A nanobody against the ribosomal silencing factor RsfS

A tryptophan sits on a strand of RsfS, the ribosomal silencing factor from Clostridia, among hydrophobic side chains and close to an aspartate. Our nanobody is modelled against this surface. Every structure here, and every gain, loss or tie, is computed rather than measured.

Target sequence: MESNQNLAEEIGRLIDSKKGDDIVILDLRGISSVADYFVIASGNSDRQVVAIADHVEDELAKHGIYSKYKDGMKTGRWVVIDYHDILVHIFHKEERDYYNLERLWNDAKKIVLTVDSKGSIHYN

Starting nanobody: QVQLVESGGGLVQPRGSLRLSCAASGFTSEIKIMSWYRQAPGKEREMVSTIILPTGVANYSDSVKGRFTISRDNAKNTVYLHMNSLKPEDTAVYYCNAQLFGEEPWGQGTQVTVSS

The predicted pose of the binder on its target:
């Protein structure tokens, strides 16, 4: 429970280190039986989206954490990485606005994640 | 380029069950999200359920949580709405919707009537 929240936050930090924008964590506990968290972020280009996704996977693999499933890498428009209880969504900014998962899951607690210059995570 | 056909609507008694189907055809490989909406007489169209096709993760409106289930069969490009414990308030035309970037096709709708 807390370890999945910590992992979601670490994924957010990894996304930020590759200049991902608008990093949000949705808490789905009590809403979904499939996942505990969404981690949602934006990239400014399809190449940046793919680079962010690769970075997240490469860094987590160093700690023995591997995705179950991945979709969208060929286009770089909406990449989904499935870490069982955590689903990572990295969008090109245009597709994030279009699909608007935050509106579709507006019943979830939304945590806006900010990483300062020292690497510390701040919420809301 | 994407066409949606709903089926499975009908007349059912309260506390009964129905399964709606929405079959997608055409250029379906780009569909990322499919949803069910409904519109009762004199009311605005409202979201009932949505599903992210690659993952199967779904959400529901509060009015149907615990009673309705959306599911997918990606091989058939079809989503289903399993409706249980139906109430007269569920009476509406049910519409299937698909989202792919730049295009949001709708089906023609299927009538569900729940009568005592």
């Amino acid at each position: 429970m807390e370890s999945n929240q910590n992992l979601a936050e670490e994924i957010g930090r990894l996304i930020d280190s590759k200049k991902g924008d608008d990093i949000v964590i949705l808490d789905l506990r009590g809403i979904s039986s499939v996942a505990d968290y969404f981690v949602i972020a934006s990239g400014n280009s399809d190449r940046q989206v793919v680079a962010i996704a690769d970075h997240v996977e490469d860094e987590l693999a160093k700690h023995g954490i591997y995705s179950k499933y991945k979709d969208g890498m060929k286009t770089g428009r909406w990449v989904v990485i499935d870490y069982h209880d955590i689903l990572v969504h990295i969008f090109h900014k245009e597709e994030r606005d279009y699909y608007n998962l935050e509106r579709l899951w507006n019943d979830a607690k939304k945590i806006v994640l900010t990483v300062d210059s020292k690497g510390s995570i701040h919420y809301n | 380029q994407v066409q949606l056909v709903e089926s499975g609507g009908g007349l059912v008694q309260p506390r009964g069950s129905l399964r709606l189907s929405c079959a997608a055809s055409g250029f379906t490989s780009e569909i990322k999200i499919m949803s069910w909406y409904r519109q009762a007489p004199g009311k605005e169209r409202e979201m009932v359920s949505t599903i992210i096709l690659p993952t199967g993760v779904a959400n529901y409106s509060d009015s149907v949580k615990g009673r309705f289930t959306i599911s997918r069969d990606n091989a058939k490009n079809t989503v289903y709405l399993h409706m249980n414990s139906l109430k007269p308030e569920d009476t509406a035309v049910y519409y299937c919707n698909a989202q792919l970037f730049g295009e949001e096709p709708w089906g023609q709708g299927t009538q569900v009537t729940v009568s005592s």

Numbering runs sequentially along each chain, without an antibody scheme. The tryptophan is the target's Trp78. Each step makes substitutions in the parent sequence, the best binder so far.

What does V57N do in CDR2, where valine rests against the target's Val34, Phe38 and Leu87? Predicted affinity decreases. Asparagine loses Leu87, and the binder's Asn59 loses its hydrogen bond to the target's Asp107. A polar amide probably suits this greasy patch poorly.

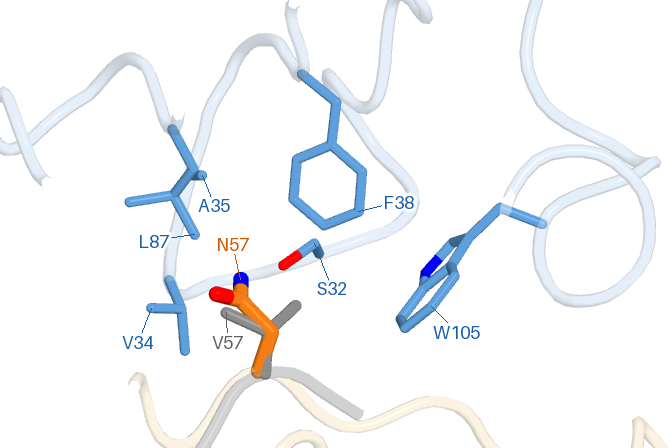
V57N near the target's Val34, Phe38 and Leu87, with the old side chain gray, the new one orange and target residues blue. Here and below, any dashes link polar atoms that lie close in one sampled model; a bond that most other predictions lack is treated as absent in the text.

How about Q99F in CDR3, replacing a glutamine that leans on the target's Tyr99? It ranks worse. The ring adds contact with the target's Leu104, but the binder's Phe101 loses its backbone hydrogen bond to Tyr99, so the bulk may displace the loop.

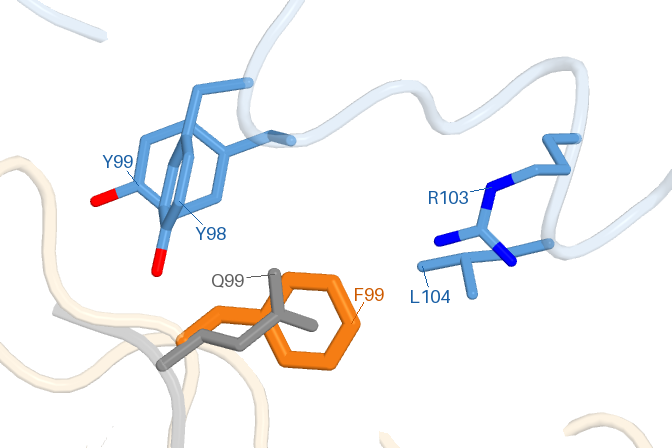
Q99F beside the target's Tyr98, Tyr99 and Leu104.

What follows from I52Y, P54E and G102N together? Ile52 nestles among the target's Phe38, Trp78, Leu101 and Trp105, Pro54 meets its Asp71, and Gly102 grazes its Tyr98. Computed binding goes down sharply, and no reliable complex emerges. Crowding by tyrosine or repulsion between glutamate and Asp71 could contribute, but we cannot separate the causes.

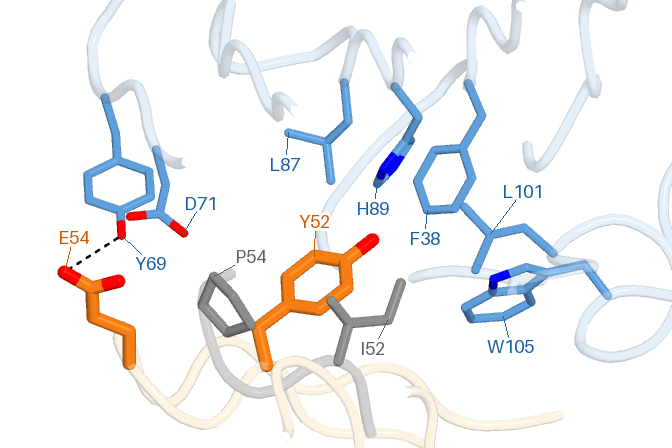
I52Y and P54E with the target's Phe38, Asp71, Leu101 and Trp105.

And if we combine K32I, N59F and G102D? Lys32 in CDR1 forms a salt bridge with the target's Asp71, Asn59 in CDR2 hydrogen-bonds to its Asp107 and Leu104 backbone, and Gly102 hardly participates. This ranks far worse, with no dependable placement. Isoleucine and phenylalanine cannot make those polar links, though no single substitution can be blamed.

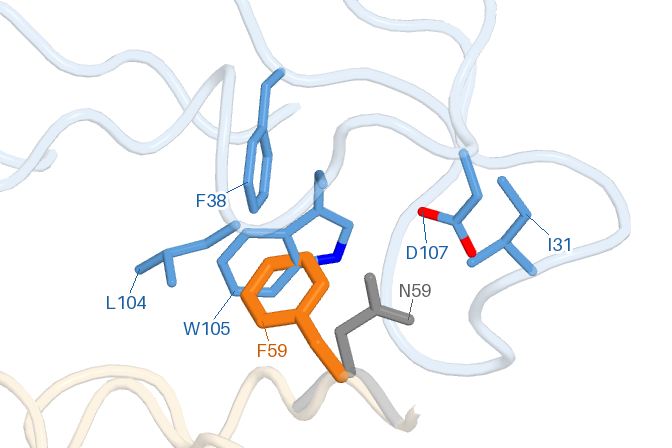
N59F, laid onto the parent's pose, near the target's Leu104, Trp105 and Asp107.

What about F101M, where the CDR3 ring lies against the target's Glu94, Glu95 and Tyr98? Predicted affinity increases, and this becomes the parent sequence. Methionine keeps those neighbours, though a backbone hydrogen bond to the target's Tyr99 goes, and the binder's Lys32 gains one to the Trp78 backbone. A flexible chain may let the loops settle differently.

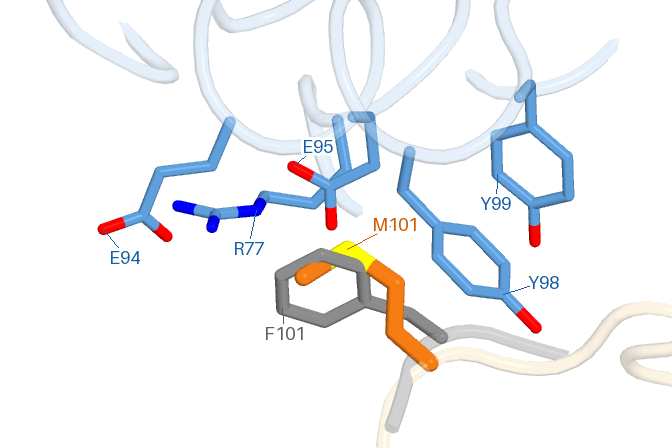
F101M against the target's Glu94, Glu95 and Tyr98.

How does N59D fare, replacing the amide that bonds to the target's Leu104 backbone and Asp107? Predicted affinity is much lower. Both bonds disappear, leaving contact with the target's Trp105. Aspartate's side chain cannot donate hydrogen bonds, and its charge probably repels Asp107.

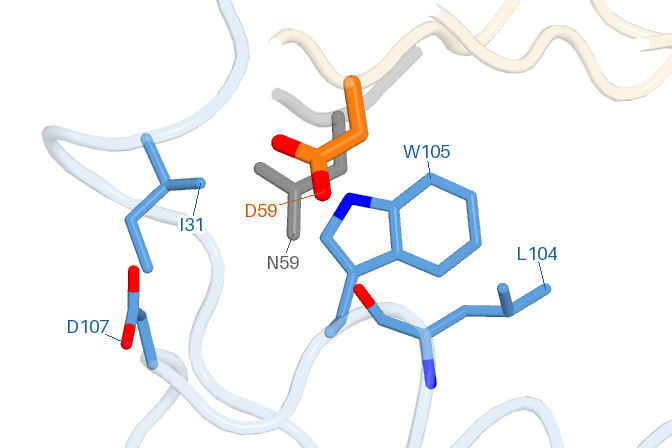
N59D near the target's Leu104, Trp105 and Asp107.

What does V57I bring, with valine now touching the target's Val34, Phe38, Leu87 and Trp105? It underperforms in silico. Isoleucine loses Trp105, as does the binder's Thr50, and the bond from Asn59 to the target's Asp107 breaks again. Even one extra carbon may nudge CDR2 out of place.

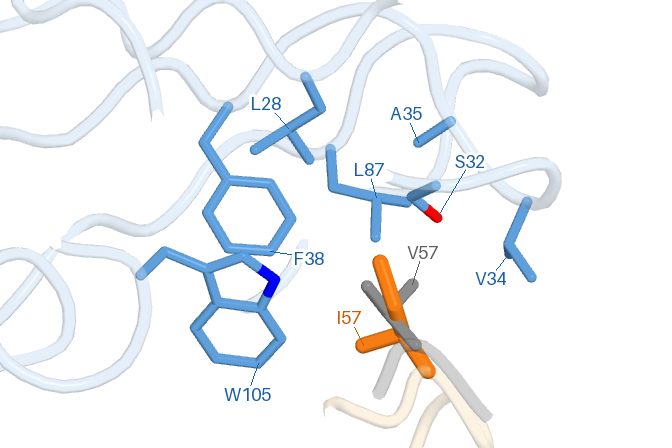
V57I among the target's Val34, Phe38, Leu87 and Trp105.

Consider L100F: what happens when the leucine's listed role is a backbone hydrogen bond to the target's Tyr98? Computed binding goes down. That bond is lost, phenylalanine only brushes the target's Tyr98 and Tyr99, and the binder's Met101 slips off Glu94 and Tyr98. The ring seems to disturb CDR3 while offering little packing.

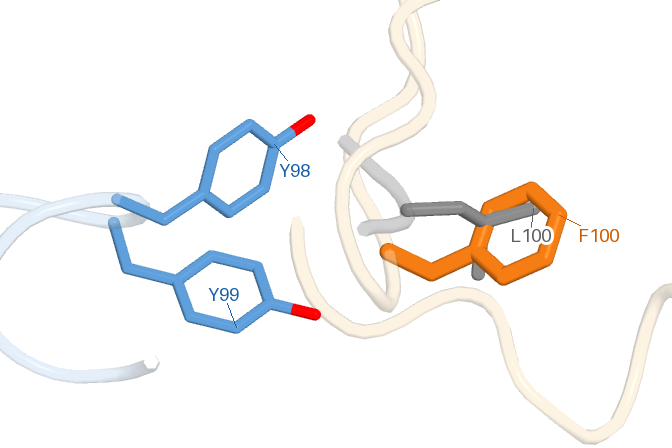
L100F beside the target's Tyr98 and Tyr99.

What comes of P54R, replacing a CDR2 proline that now rests on the target's Tyr69? It ranks better and is carried forward. Arginine lies along the target's Trp78 and Val80, hydrogen-bonds to the Trp78 backbone and forms a salt bridge with Asp71, taking both polar links over from the binder's Lys32. A hydrogen-bond donor plausibly suits this acidic spot.

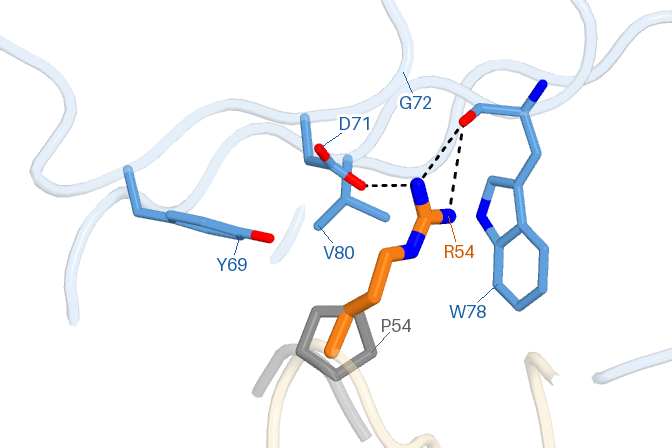
P54R with the target's Tyr69, Asp71, Trp78 and Val80.

Suppose we go back with M101F, when methionine touches the target's Glu95, Tyr98 and Tyr99? Predicted affinity is essentially unchanged, so methionine stays. Phenylalanine reaches the target's Glu94 and keeps the backbone bond to Tyr99. Methionine's earlier advantage apparently depends on the surrounding sequence.

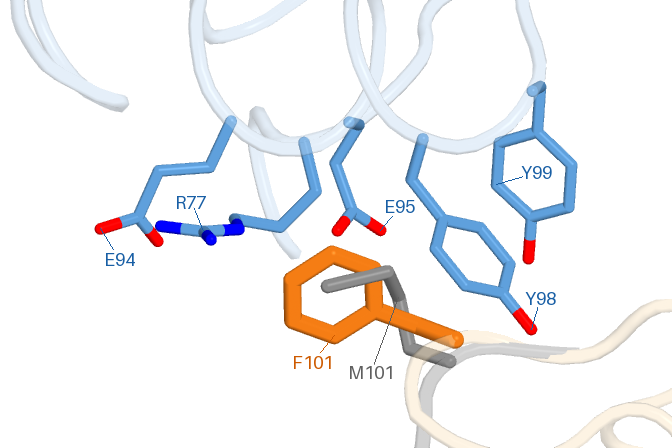
M101F near the target's Glu94, Glu95, Tyr98 and Tyr99.

What do K32F, T50G and I52P do together? Lys32 lies on the target's Trp78 and Tyr99, Thr50 on its Trp105, and Ile52 in its hydrophobic cluster. Predicted affinity decreases steeply, with no trustworthy binding geometry. Glycine and proline might strip packing and distort CDR2, but individual contributions are unknown.

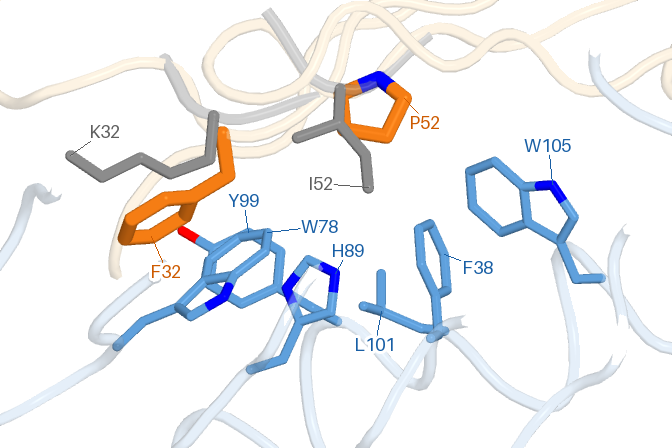
I52P and K32F, laid onto the parent's pose, with the target's Phe38, Trp78, Tyr99 and Trp105.

And T55V, V57A and Q99M? Thr55 touches the target's Leu87, Val57 its Val34, Phe38 and Trp105, and Gln99 its Tyr99. The trio outperforms the parent sequence in silico and replaces it. Val55 adds the target's Tyr69 and Val80, Met99 adds Tyr98, and Ala57 keeps only Phe38. Trading polar groups for hydrophobic ones may help, although the credit cannot yet be divided.

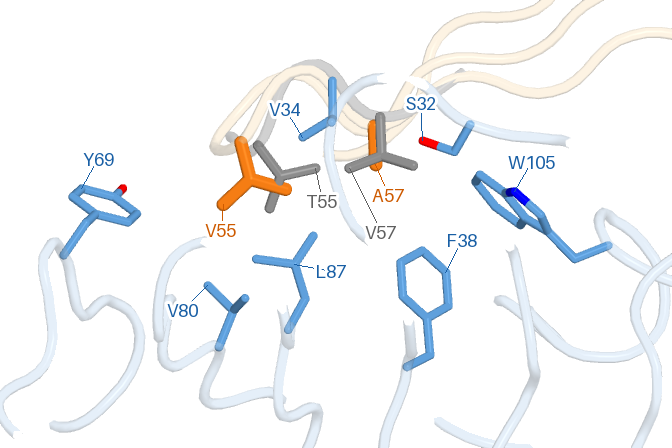
V57A and T55V among the target's Phe38, Tyr69, Val80 and Leu87.

What does A57V tell us, given that alanine touches just the target's Phe38? It ranks about level, and alanine remains. Valine recovers the target's Val34, Leu87 and Trp105 to no evident benefit. The preceding gain therefore probably comes from T55V, Q99M or both.

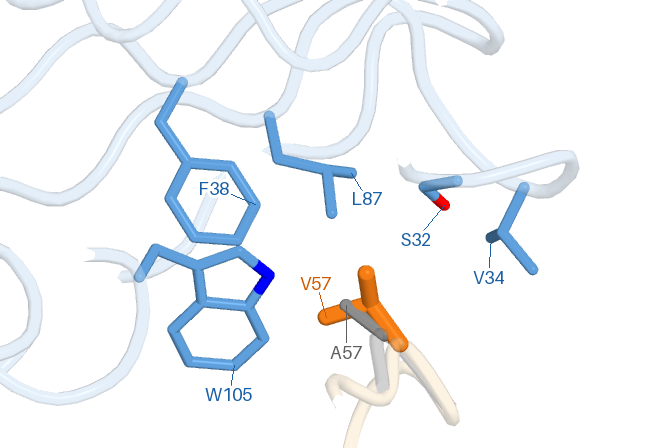
A57V with the target's Val34, Phe38, Leu87 and Trp105.

How does I52F alone behave among the target's Phe38, Trp78, Leu101 and Trp105? Computed binding goes down a long way. The ring keeps Trp78 but abandons the others for the target's Val80, Leu87 and His89. It seems too large for the space isoleucine fills, and a restored salt bridge from the binder's Lys32 to Asp71 does not compensate.

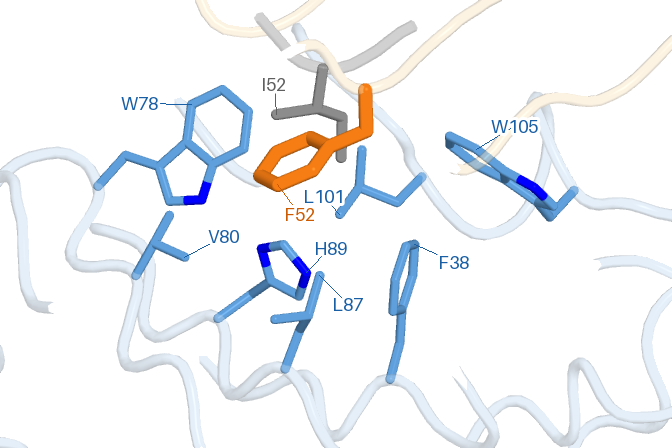
I52F amid the target's Phe38, Trp78, His89 and Trp105.

What happens with R54N, when arginine spans the target's Tyr69, Asp71, Trp78 and Val80? Predicted affinity holds about steady, and arginine is retained. Asparagine touches Tyr69 and hydrogen-bonds to Asp71. This suggests that a polar link to Asp71 matters more than charge or length.

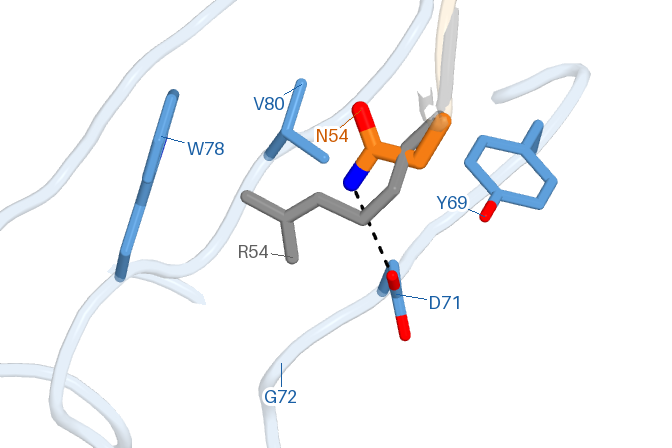
R54N near the target's Tyr69, Asp71 and Trp78.

What about N59W, where asparagine meets the target's Trp105 and bonds to its Leu104 backbone and Asp107? Predicted affinity is lower. Tryptophan preserves these interactions and the binder's Met47 gains the target's Leu104, but the binder's Ile33 and Thr50 lose Leu104 and Trp105 respectively. The large ring may push its neighbours away.

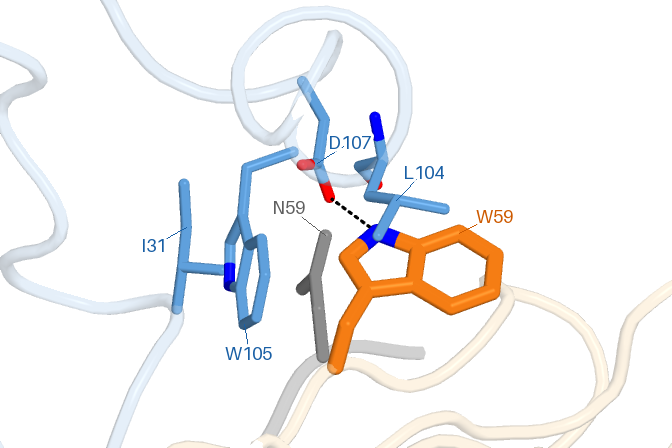
N59W beside the target's Leu104, Trp105 and Asp107.

What does G56N change, at a CDR2 glycine that scarcely reaches the target's Val34? The ranking hardly moves, so glycine stays. Asparagine is just as peripheral, which probably explains the tie.

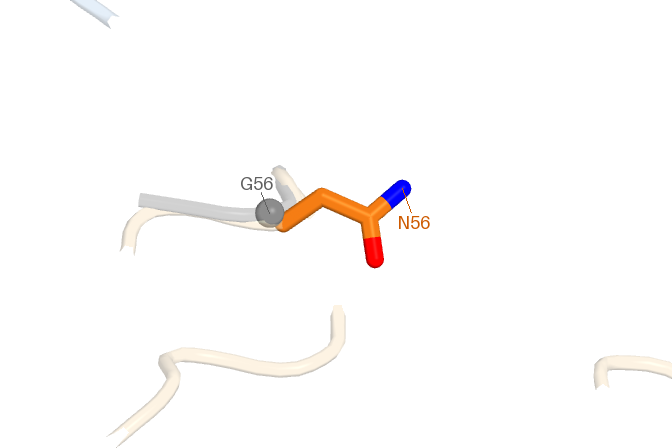
G56N, with no target residue close enough to be drawn.

The best design carries P54R, T55V, V57A, Q99M and F101M. It ranks far better than the start, and its interface is predicted with confidence.

Final nanobody: QVQLVESGGGLVQPRGSLRLSCAASGFTSEIKIMSWYRQAPGKEREMVSTIILRVGAANYSDSVKGRFTISRDNAKNTVYLHMNSLKPEDTAVYYCNAMLMGEEPWGQGTQVTVSS

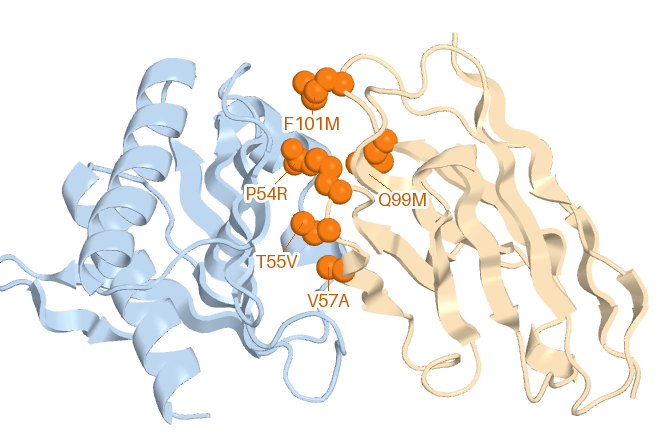
The final complex, with the target pale blue, the binder pale orange and side chains that differ from the start as orange spheres.

So what does this target want? The predictions favor a compact hydrophobic core, with the binder's Ile52 among the target's Phe38, Trp78, Leu101 and Trp105, flanked by the binder's Lys32, Ile33 and Thr50. Valine at 55 appears to suit the nearby hydrophobic strand surface, and position 57 is best kept small and nonpolar, as alanine or valine.

At the acidic edges, they favor hydrogen-bond donors: arginine or asparagine at binder position 54 for the target's Asp71, and asparagine at 59 for its Asp107 and Leu104 backbone. In CDR3, the favored arrangement has methionine at 99, leucine at 100 and methionine or phenylalanine at 101, with backbone hydrogen bonds to the target's Tyr98 and Tyr99. The predictions argue against a negative charge at 59, asparagine or isoleucine at 57, and aromatic bulk at 52, 59, 99 or 100.